# An antibody Fv against aldehyde dehydrogenase, swap by swap

The binder covers a patch of aldehyde dehydrogenase made of short helices and the loops beside them, a surface that mixes charged, small polar and hydrophobic side chains.

Target sequence: MAIFILKERATSRSMVVRARCTSCARTVAVENAGAEGTMVWRDPNLSSVELVRETDKPGLILKSD

Starting Fv: VH: QVQLVQSGAEVKKPGASVKVSCKASGYTFTDEGIHWVRQAPGQGLEWMGYIAAGYGVIKYNEKFKGKATMTSDTSASTAYMELSSLRSDDTAVYYCARRDERYASLAYWGQGTTVTVSS VL: DIVMTQSPSTLSASVGDRVTITCKASQSIDDELAWYQQKPGKAPKLLISDASRLQSGVPSRFSGSGSGTEFTLTISSLQPDDFATYFCQQDDYPTMTFGQGTKLEIK

Folding the sequences together gives this model.
Amino acid sequence: MAIFILKERATSRSMVVRARCTSCARTVAVENAGAEGTMVWRDPNLSSVELVRETDKPGLILKSD
Amino acid sequence: QVQLVQSGAEVKKPGASVKVSCKASGYTFTDEGIHWVRQAPGQGLEWMGYIAAGYGVIKYNEKFKGKATMTSDTSASTAYMELSSLRSDDTAVYYCARRDERYASLAYWGQGTTVTVSS
Amino acid sequence: DIVMTQSPSTLSASVGDRVTITCKASQSIDDELAWYQQKPGKAPKLLISDASRLQSGVPSRFSGSGSGTEFTLTISSLQPDDFATYFCQQDDYPTMTFGQGTKLEIK
Repeated sequence: MAIFILKERATSRSMVVRARCTSCARTVAVENAGAEGTMVWRDPNLSSVELVRETDKPGLILKSD
Repeated sequence: QVQLVQSGAEVKKPGASVKVSCKASGYTFTDEGIHWVRQAPGQGLEWMGYIAAGYGVIKYNEKFKGKATMTSDTSASTAYMELSSLRSDDTAVYYCARRDERYASLAYWGQGTTVTVSS
Repeated sequence: DIVMTQSPSTLSASVGDRVTITCKASQSIDDELAWYQQKPGKAPKLLISDASRLQSGVPSRFSGSGSGTEFTLTISSLQPDDFATYFCQQDDYPTMTFGQGTKLEIK
């Protein structure tokens, strides 16, 4: 299991999900979509998916403003 | 029972324009984008772009900017693609397609519209 | 744009053969790859999404594998209905791209 960050490209909307793969992460986001609908989370042109890599270095994973 | 039905074949002269339609049924039109894919004779598939009317997005493959114009009529559940300034190398089959309900892949395809550009 | 390269371009095989088609991406696409089958005069038909997920109604002799930059489509026992052209496709930002196709012909 790994941690992924999904971000909508046009807004600041995001999700942090636990999943085994990139496509799995999108499926989790679709299952948890709210008023924005599911299209944004299925479409790489509308949202990104990034794996949170495990590392010994401290670093920012996500900031909410 | 998702279905995409395209307009009929077109024969055009160089310099003309053509507008291909793609009528969607079996789902709420604004919930999904309509993609356009071309296939020149004996060639592979090229993604041209898509229109997601419910999200307010039109995205073109850079190769087809200025050539293709994608529009929709939400009340008619229909997407359109207009090709301008036609040349002989615009001769191709043009498909519309829609993503799967749960996954990113193009699960639903129209039957294709053959556009032939000849003198 | 991400370039998708298929090999071989043409493949001759007999009914009952095990067939493997390869697709390489010019950069990692994780598992976001689809396979399509196309017969002359017909629209492409989705076979596999997300590298390995078999689409409903597709025979179990079709399978897909791979991640990152290398992917394969395998037909475990070729049937007459399987002679067609096969395309891989990545769905990456900003441009979706297809492989050039692999024509599977009867030997």

The interfaces are computer models and the effects on binding are predicted from them, not measured. Numbering is sequential along each chain shown. Binder residues are marked heavy or light, and all others belong to the target. Each mutant is compared with the parent, the best design so far.

## The edges of the site and target R42

What do heavy T30->N and light D30->S do? Heavy T30 grazes target M39, while light D30 rests against T22 and hydrogen-bonds to it.

Result: Predicted binding is improved, and this mutant becomes the parent. Light S30 keeps the hydrogen bond, heavy N30 still grazes M39, and heavy K59 now meets N45. A small neutral hydroxyl seems sufficient beside T22, though either swap could account for the gain.

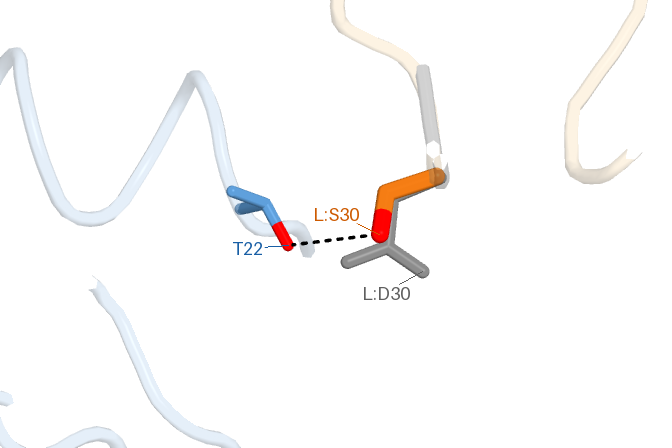
Light D30->S beside target T22, with the old side chain gray, the new one orange and the target blue. These views use one predicted model apiece and draw its polar contacts as dashes; the text counts only contacts that most of the models share.

What happens with heavy E32->F, heavy E101->S and light S30->D? Heavy E32 forms a salt bridge with R42, heavy E101 makes a backbone hydrogen bond to it, and light S30 bonds to T22.

Result: Computed binding goes down sharply, and the parent stays. The model finds no reliable placement for the antibody. Disturbing both glutamates near R42 may be responsible.

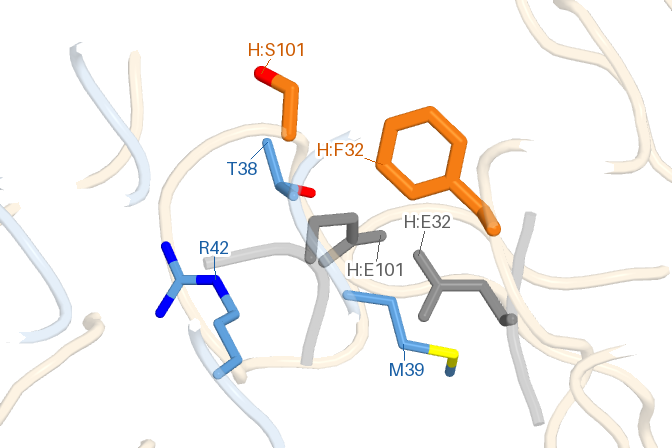
Heavy E32->F and heavy E101->S with target T38, M39 and R42.

How about heavy E101->F with light P94->V? The glutamate holds R42 through a backbone hydrogen bond, and the proline just reaches N45.

Result: Predicted binding is weaker, so neither swap is kept. The modelled complex is too uncertain to show why.

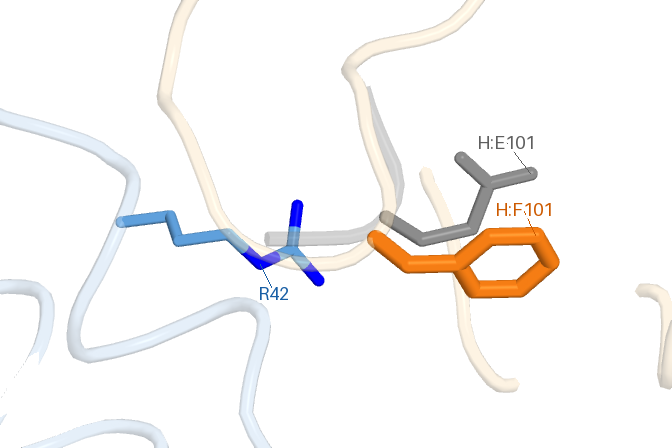
Heavy E101->F beside target R42.

What follows from heavy N30->W and light D31->Y? Heavy N30 brushes M39. Light D31 lies against C21 and S23, hydrogen-bonding to both the backbone and side chain of S23.

Result: Predicted binding is greatly reduced, and no dependable pose emerges. Tyrosine probably cannot reproduce the short aspartate's bonds to S23, although the bulky tryptophan may also interfere.

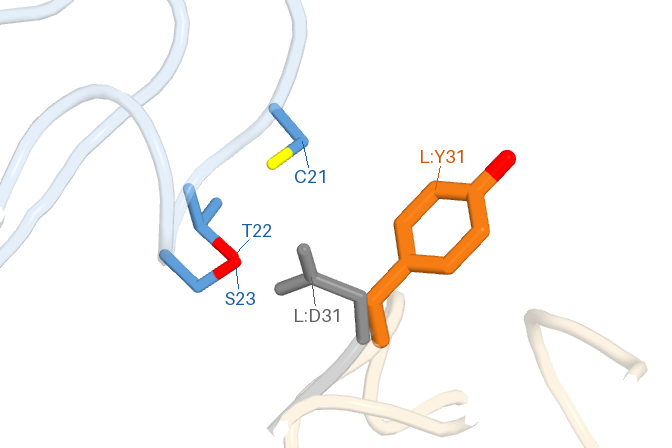
Light D31->Y with target C21, T22 and S23.

## Around the target loop from D43 to L46

What if heavy E32->H is paired with light Y93->S? The glutamate is salt-bridged to R42, and the tyrosine, in CDR-L3, leans on R9.

Result: Computed binding falls far below the parent's, with no trustworthy structure. Giving up a charge pair and an aromatic contact together may leave too little in their place.

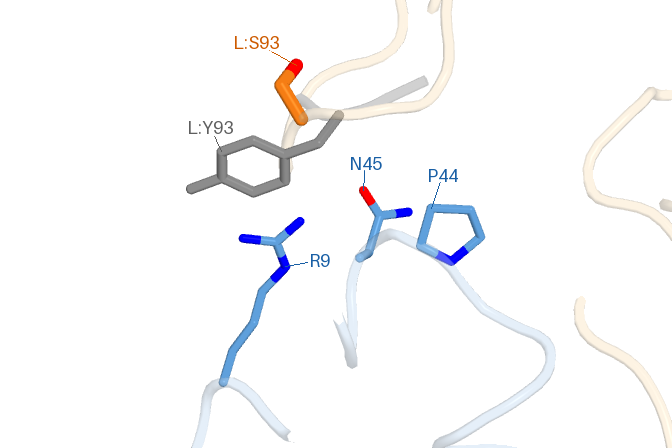
Light Y93->S with target R9, P44 and N45.

How do heavy A52->W and heavy R99->V fare? Heavy A52 is just within reach of M39, and heavy R99, in CDR-H3, forms a salt bridge with D43.

Result: Predicted binding is much weaker, and the antibody's position is uncertain. Valine cannot pair with the charge of D43, and tryptophan may crowd the space that alanine occupies.

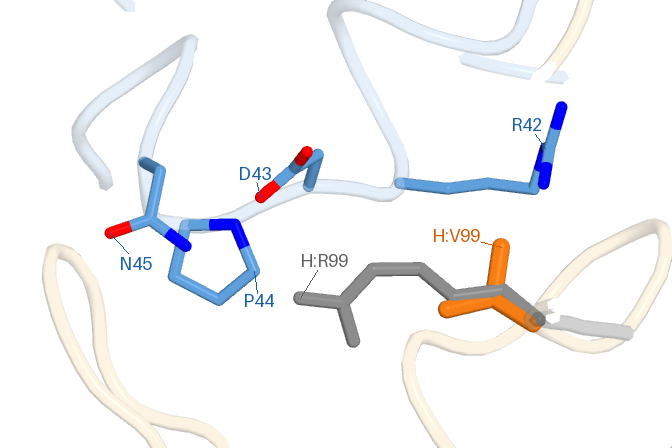
Heavy R99->V, laid onto the parent's pose, with target R42, D43, P44 and N45.

What comes of heavy D100->N with light Y93->Q? Heavy D100 has a backbone hydrogen bond to R42, and light Y93 sits against R9.

Result: Computed binding goes down, and the parent stands. Heavy N100 preserves the backbone bond, while light Q93 leaves R9 and only skims P44. The cost could lie in that lost packing or in removing a negative charge near R42.

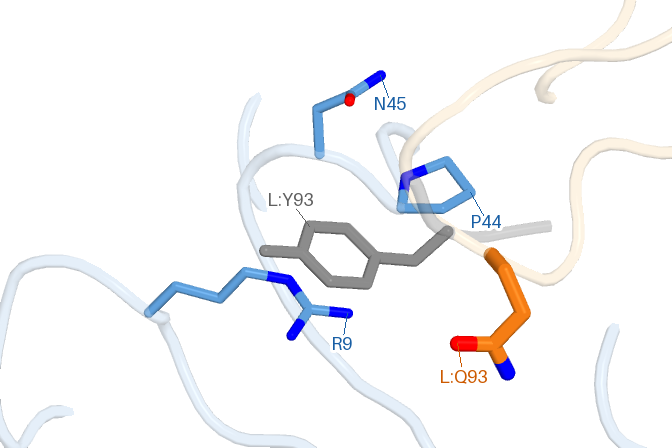
Light Y93->Q with target R9, P44 and N45.

## The target helix around M39

What is the effect of heavy Y55->F and heavy E101->S? Heavy Y55, in CDR-H2, hydrogen-bonds to E8 and lies against E8, V40 and L46. Heavy E101 has its backbone bond to R42.

Result: Predicted binding is sharply reduced, and the complex cannot be modelled with confidence. The missing tyrosine hydroxyl may matter, but heavy E101->S also appears in an earlier steep loss and is just as plausible a cause.

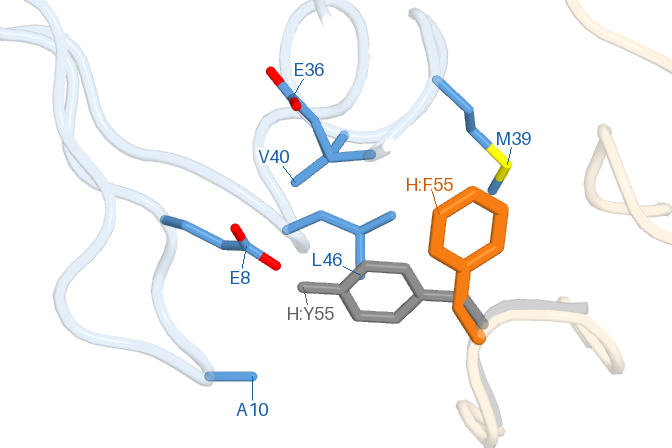
Heavy Y55->F with target residues including E8, M39, V40 and L46.

What about heavy N30->T, heavy E32->F and heavy S105->G together? The asparagine grazes M39, the glutamate pairs with R42, and the serine, in CDR-H3, has no lasting contact with the target.

Result: Computed binding goes up by a large margin, and all three swaps enter the parent. Heavy F32 trades the salt bridge for packing against M39, while heavy T30 and heavy G105 make no steady contact. Heavy Y55 leaves E8 to rest on G37 and hydrogen-bond to the backbones of T38 and M39, and heavy K59 stops packing against N45.

An aromatic ring suits methionine's hydrophobic side chain, and glycine may let CDR-H3 settle differently. Heavy E32->F fares badly in the earlier combination, so its companions appear to matter.

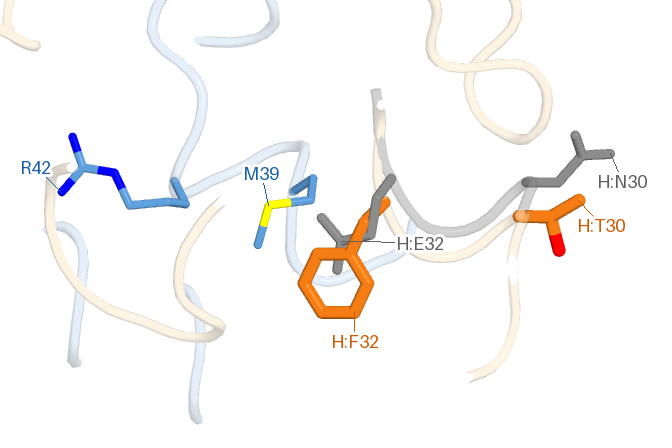
Heavy E32->F and heavy N30->T with target M39 and R42.

Where do heavy E101->P and light Y93->T lead? In this parent, heavy E101 only brushes V30 and M39, and light Y93 only brushes P44.

Result: Predicted binding is stronger, and both swaps carry forward. Heavy P101 skims V30, T38 and M39, and light T93 skims P44. Target N45 gains a hydrogen bond from heavy Y50 and packing from heavy K59, but loses hydrogen bonds to heavy K59 and the backbone of light P94. Proline may stiffen CDR-H3 in a useful shape, though the contacts do not single out either swap.

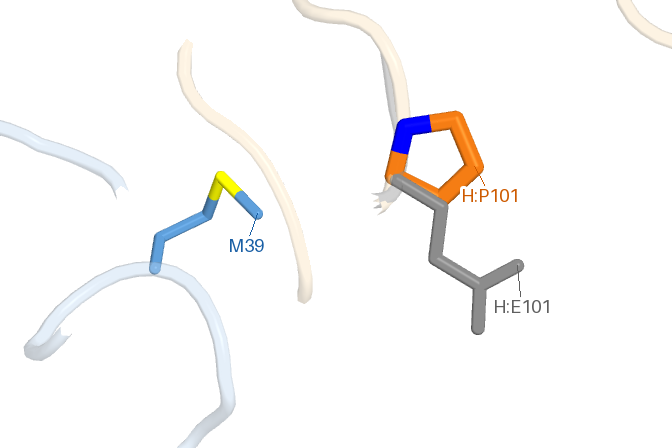
Heavy E101->P beside target M39.

## The light chain near target R26 and R42

What happens on making light D91->H and light T93->Y? Light D91 makes a backbone hydrogen bond to R42, and light T93 has a glancing contact with P44.

Result: Computed binding drops steeply, with no convincing pose, and the parent stays. Earlier parents accommodate light Y93, so suspicion falls more on the histidine, which adds bulk and removes an acid near R42.

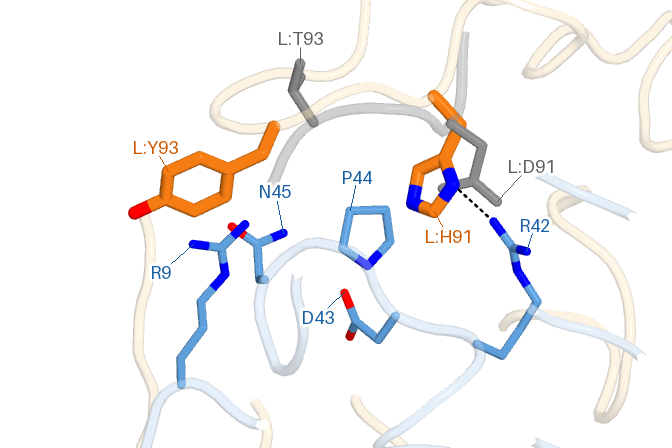
Light D91->H and light T93->Y with target R9, R42, D43, P44 and N45.

How does the interface respond to light S30->F and light E32->R? The serine touches and hydrogen-bonds to T22. The glutamate lies against T22 and S23 and forms salt bridges with R26 and R42.

Result: Predicted binding is far weaker, and the model cannot place the antibody reliably. An arginine facing target arginines probably turns attraction into repulsion, and phenylalanine has no hydroxyl to offer T22.

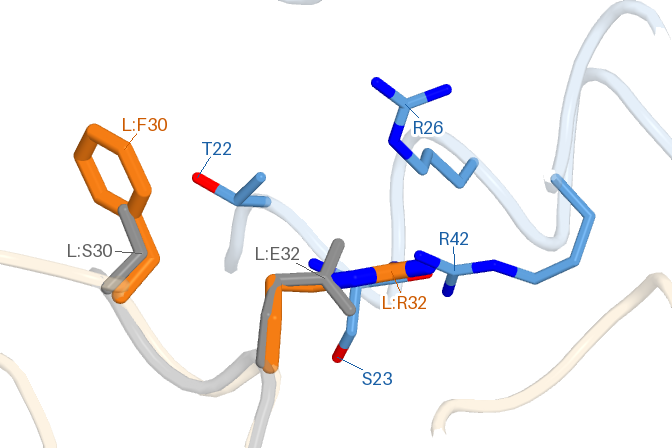
Light E32->R and light S30->F, laid onto the parent's pose, with target T22, S23, R26 and R42.

## CDR-H2, CDR-H3 and their neighbours

What do heavy Y50->H, heavy V57->E and heavy K59->G change? The tyrosine packs and hydrogen-bonds with D43 and N45, the valine meets L46, and the lysine rests on N45.

Result: Predicted binding is greatly reduced. Heavy H50 touches N45 without the hydrogen bonds, heavy E57 still meets L46, and heavy G59 loses contact. Heavy Y55 also loses its bond to T38. New contacts from heavy R99 to D43 and light P94 to N45 do not compensate. Lost bonds and a charge set against hydrophobic L46 are likely causes.

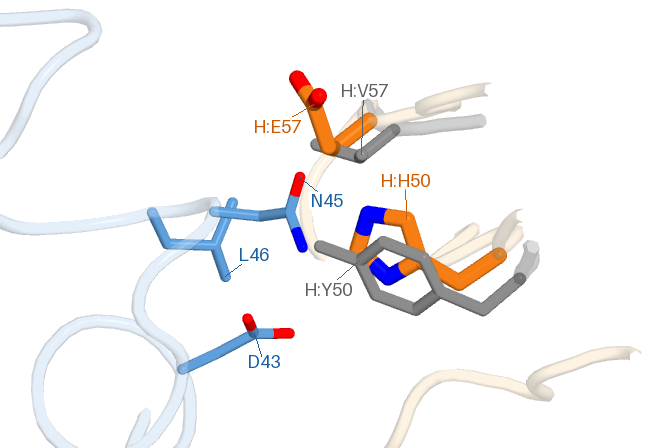
Heavy Y50->H and heavy V57->E with target D43, N45 and L46.

What if CDR-H3 takes heavy R102->L and heavy A104->N? The arginine grazes T27, V30, E31 and R42, and the alanine just reaches R42.

Result: Computed binding goes down a long way. The new side chains keep those faint contacts, except with E31. Light P94 gains a backbone bond to N45, but heavy Y50 loses its bond to N45, heavy Y55 its bond to T38, and light S30 its packing against T22. The swaps may shift how the whole antibody sits.

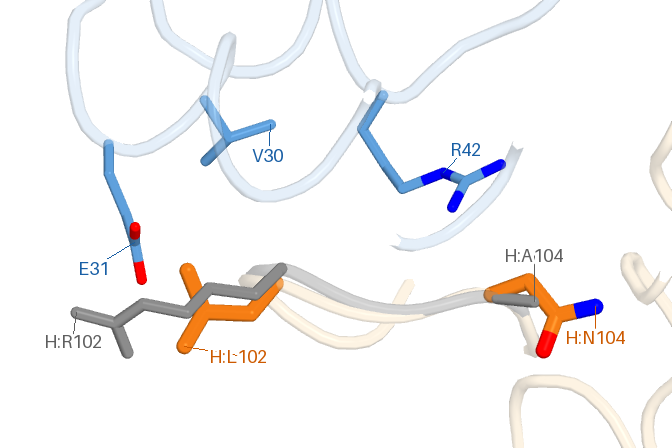
Heavy R102->L and heavy A104->N with target V30, E31 and R42.

How do heavy Y103->R and light D91->N compare with the parent? Heavy Y103 lies against T27, and light D91 has its backbone bond to R42.

Result: This mutant's predicted binding is much weaker. Both contacts disappear, leaving heavy R103 brushing R42 and light N91 brushing R42 and P44. Heavy Y50 loses its bond to N45 and heavy Y55 its hold on G37 and T38, although light P94 gains a backbone bond to N45. Both swaps make the surroundings of R42 more positive, which is probably unfavorable.

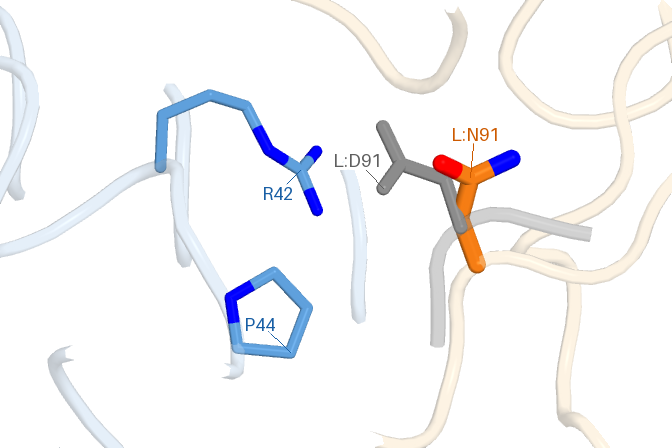
Light D91->N with target R42 and P44.

What comes of heavy F32->S with heavy A104->E? The phenylalanine sits against M39, and the alanine is at the fringe of R42.

Result: Computed binding goes down sharply, no reliable pose is found, and the parent is kept. Serine probably cannot replace the ring's packing, and glutamate may be too large for the alanine's place despite the nearby positive charge.

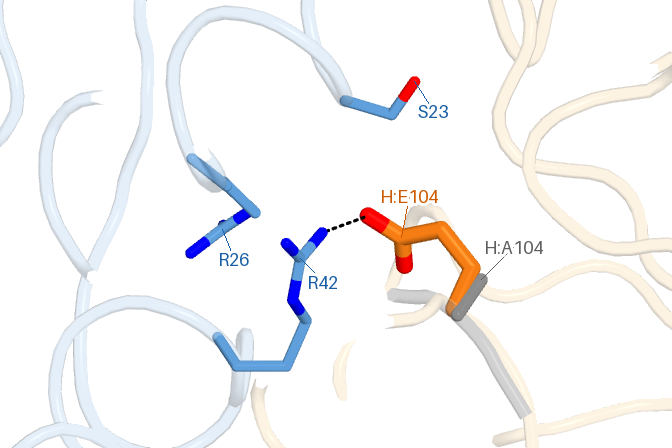
Heavy A104->E with target S23, R26 and R42.

## The whole interface

The best design carries heavy E32->F, heavy E101->P, heavy S105->G, light D30->S and light Y93->T. Its predicted binding is far stronger than the starting design's, and its interface is modelled with confidence.

Final Fv: VH: QVQLVQSGAEVKKPGASVKVSCKASGYTFTDFGIHWVRQAPGQGLEWMGYIAAGYGVIKYNEKFKGKATMTSDTSASTAYMELSSLRSDDTAVYYCARRDPRYAGLAYWGQGTTVTVSS VL: DIVMTQSPSTLSASVGDRVTITCKASQSISDELAWYQQKPGKAPKLLISDASRLQSGVPSRFSGSGSGTEFTLTISSLQPDDFATYFCQQDDTPTMTFGQGTKLEIK

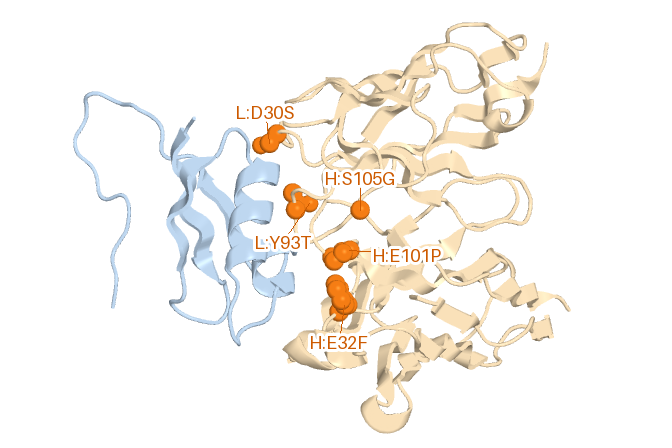
The final complex, with the target pale blue, the binder pale orange and side chains that differ from the start as orange spheres.

On the light chain, the predictions favor acidic and small polar residues: light E32 between target R26 and R42, light D91 beside R42, light D31 at S23 and light S30 at T22. On the heavy chain, they favor aromatic and hydrophobic contacts: heavy F32 on M39, heavy V57 on L46 and heavy Y103 on T27. Tyrosines that both pack and hydrogen-bond complete the site, with heavy Y55 along T38 and M39 and heavy Y50 at D43 and N45. The favored CDR-H3 includes heavy P101 and heavy G105, perhaps for their effect on its shape.

Every mutant combines swaps, so these preferences are inferences. Within that limit, the predictions argue against adding positive charge near R26 and R42, putting bulky rings beside T22 and S23, setting a charge against L46, or enlarging heavy A52 and heavy A104.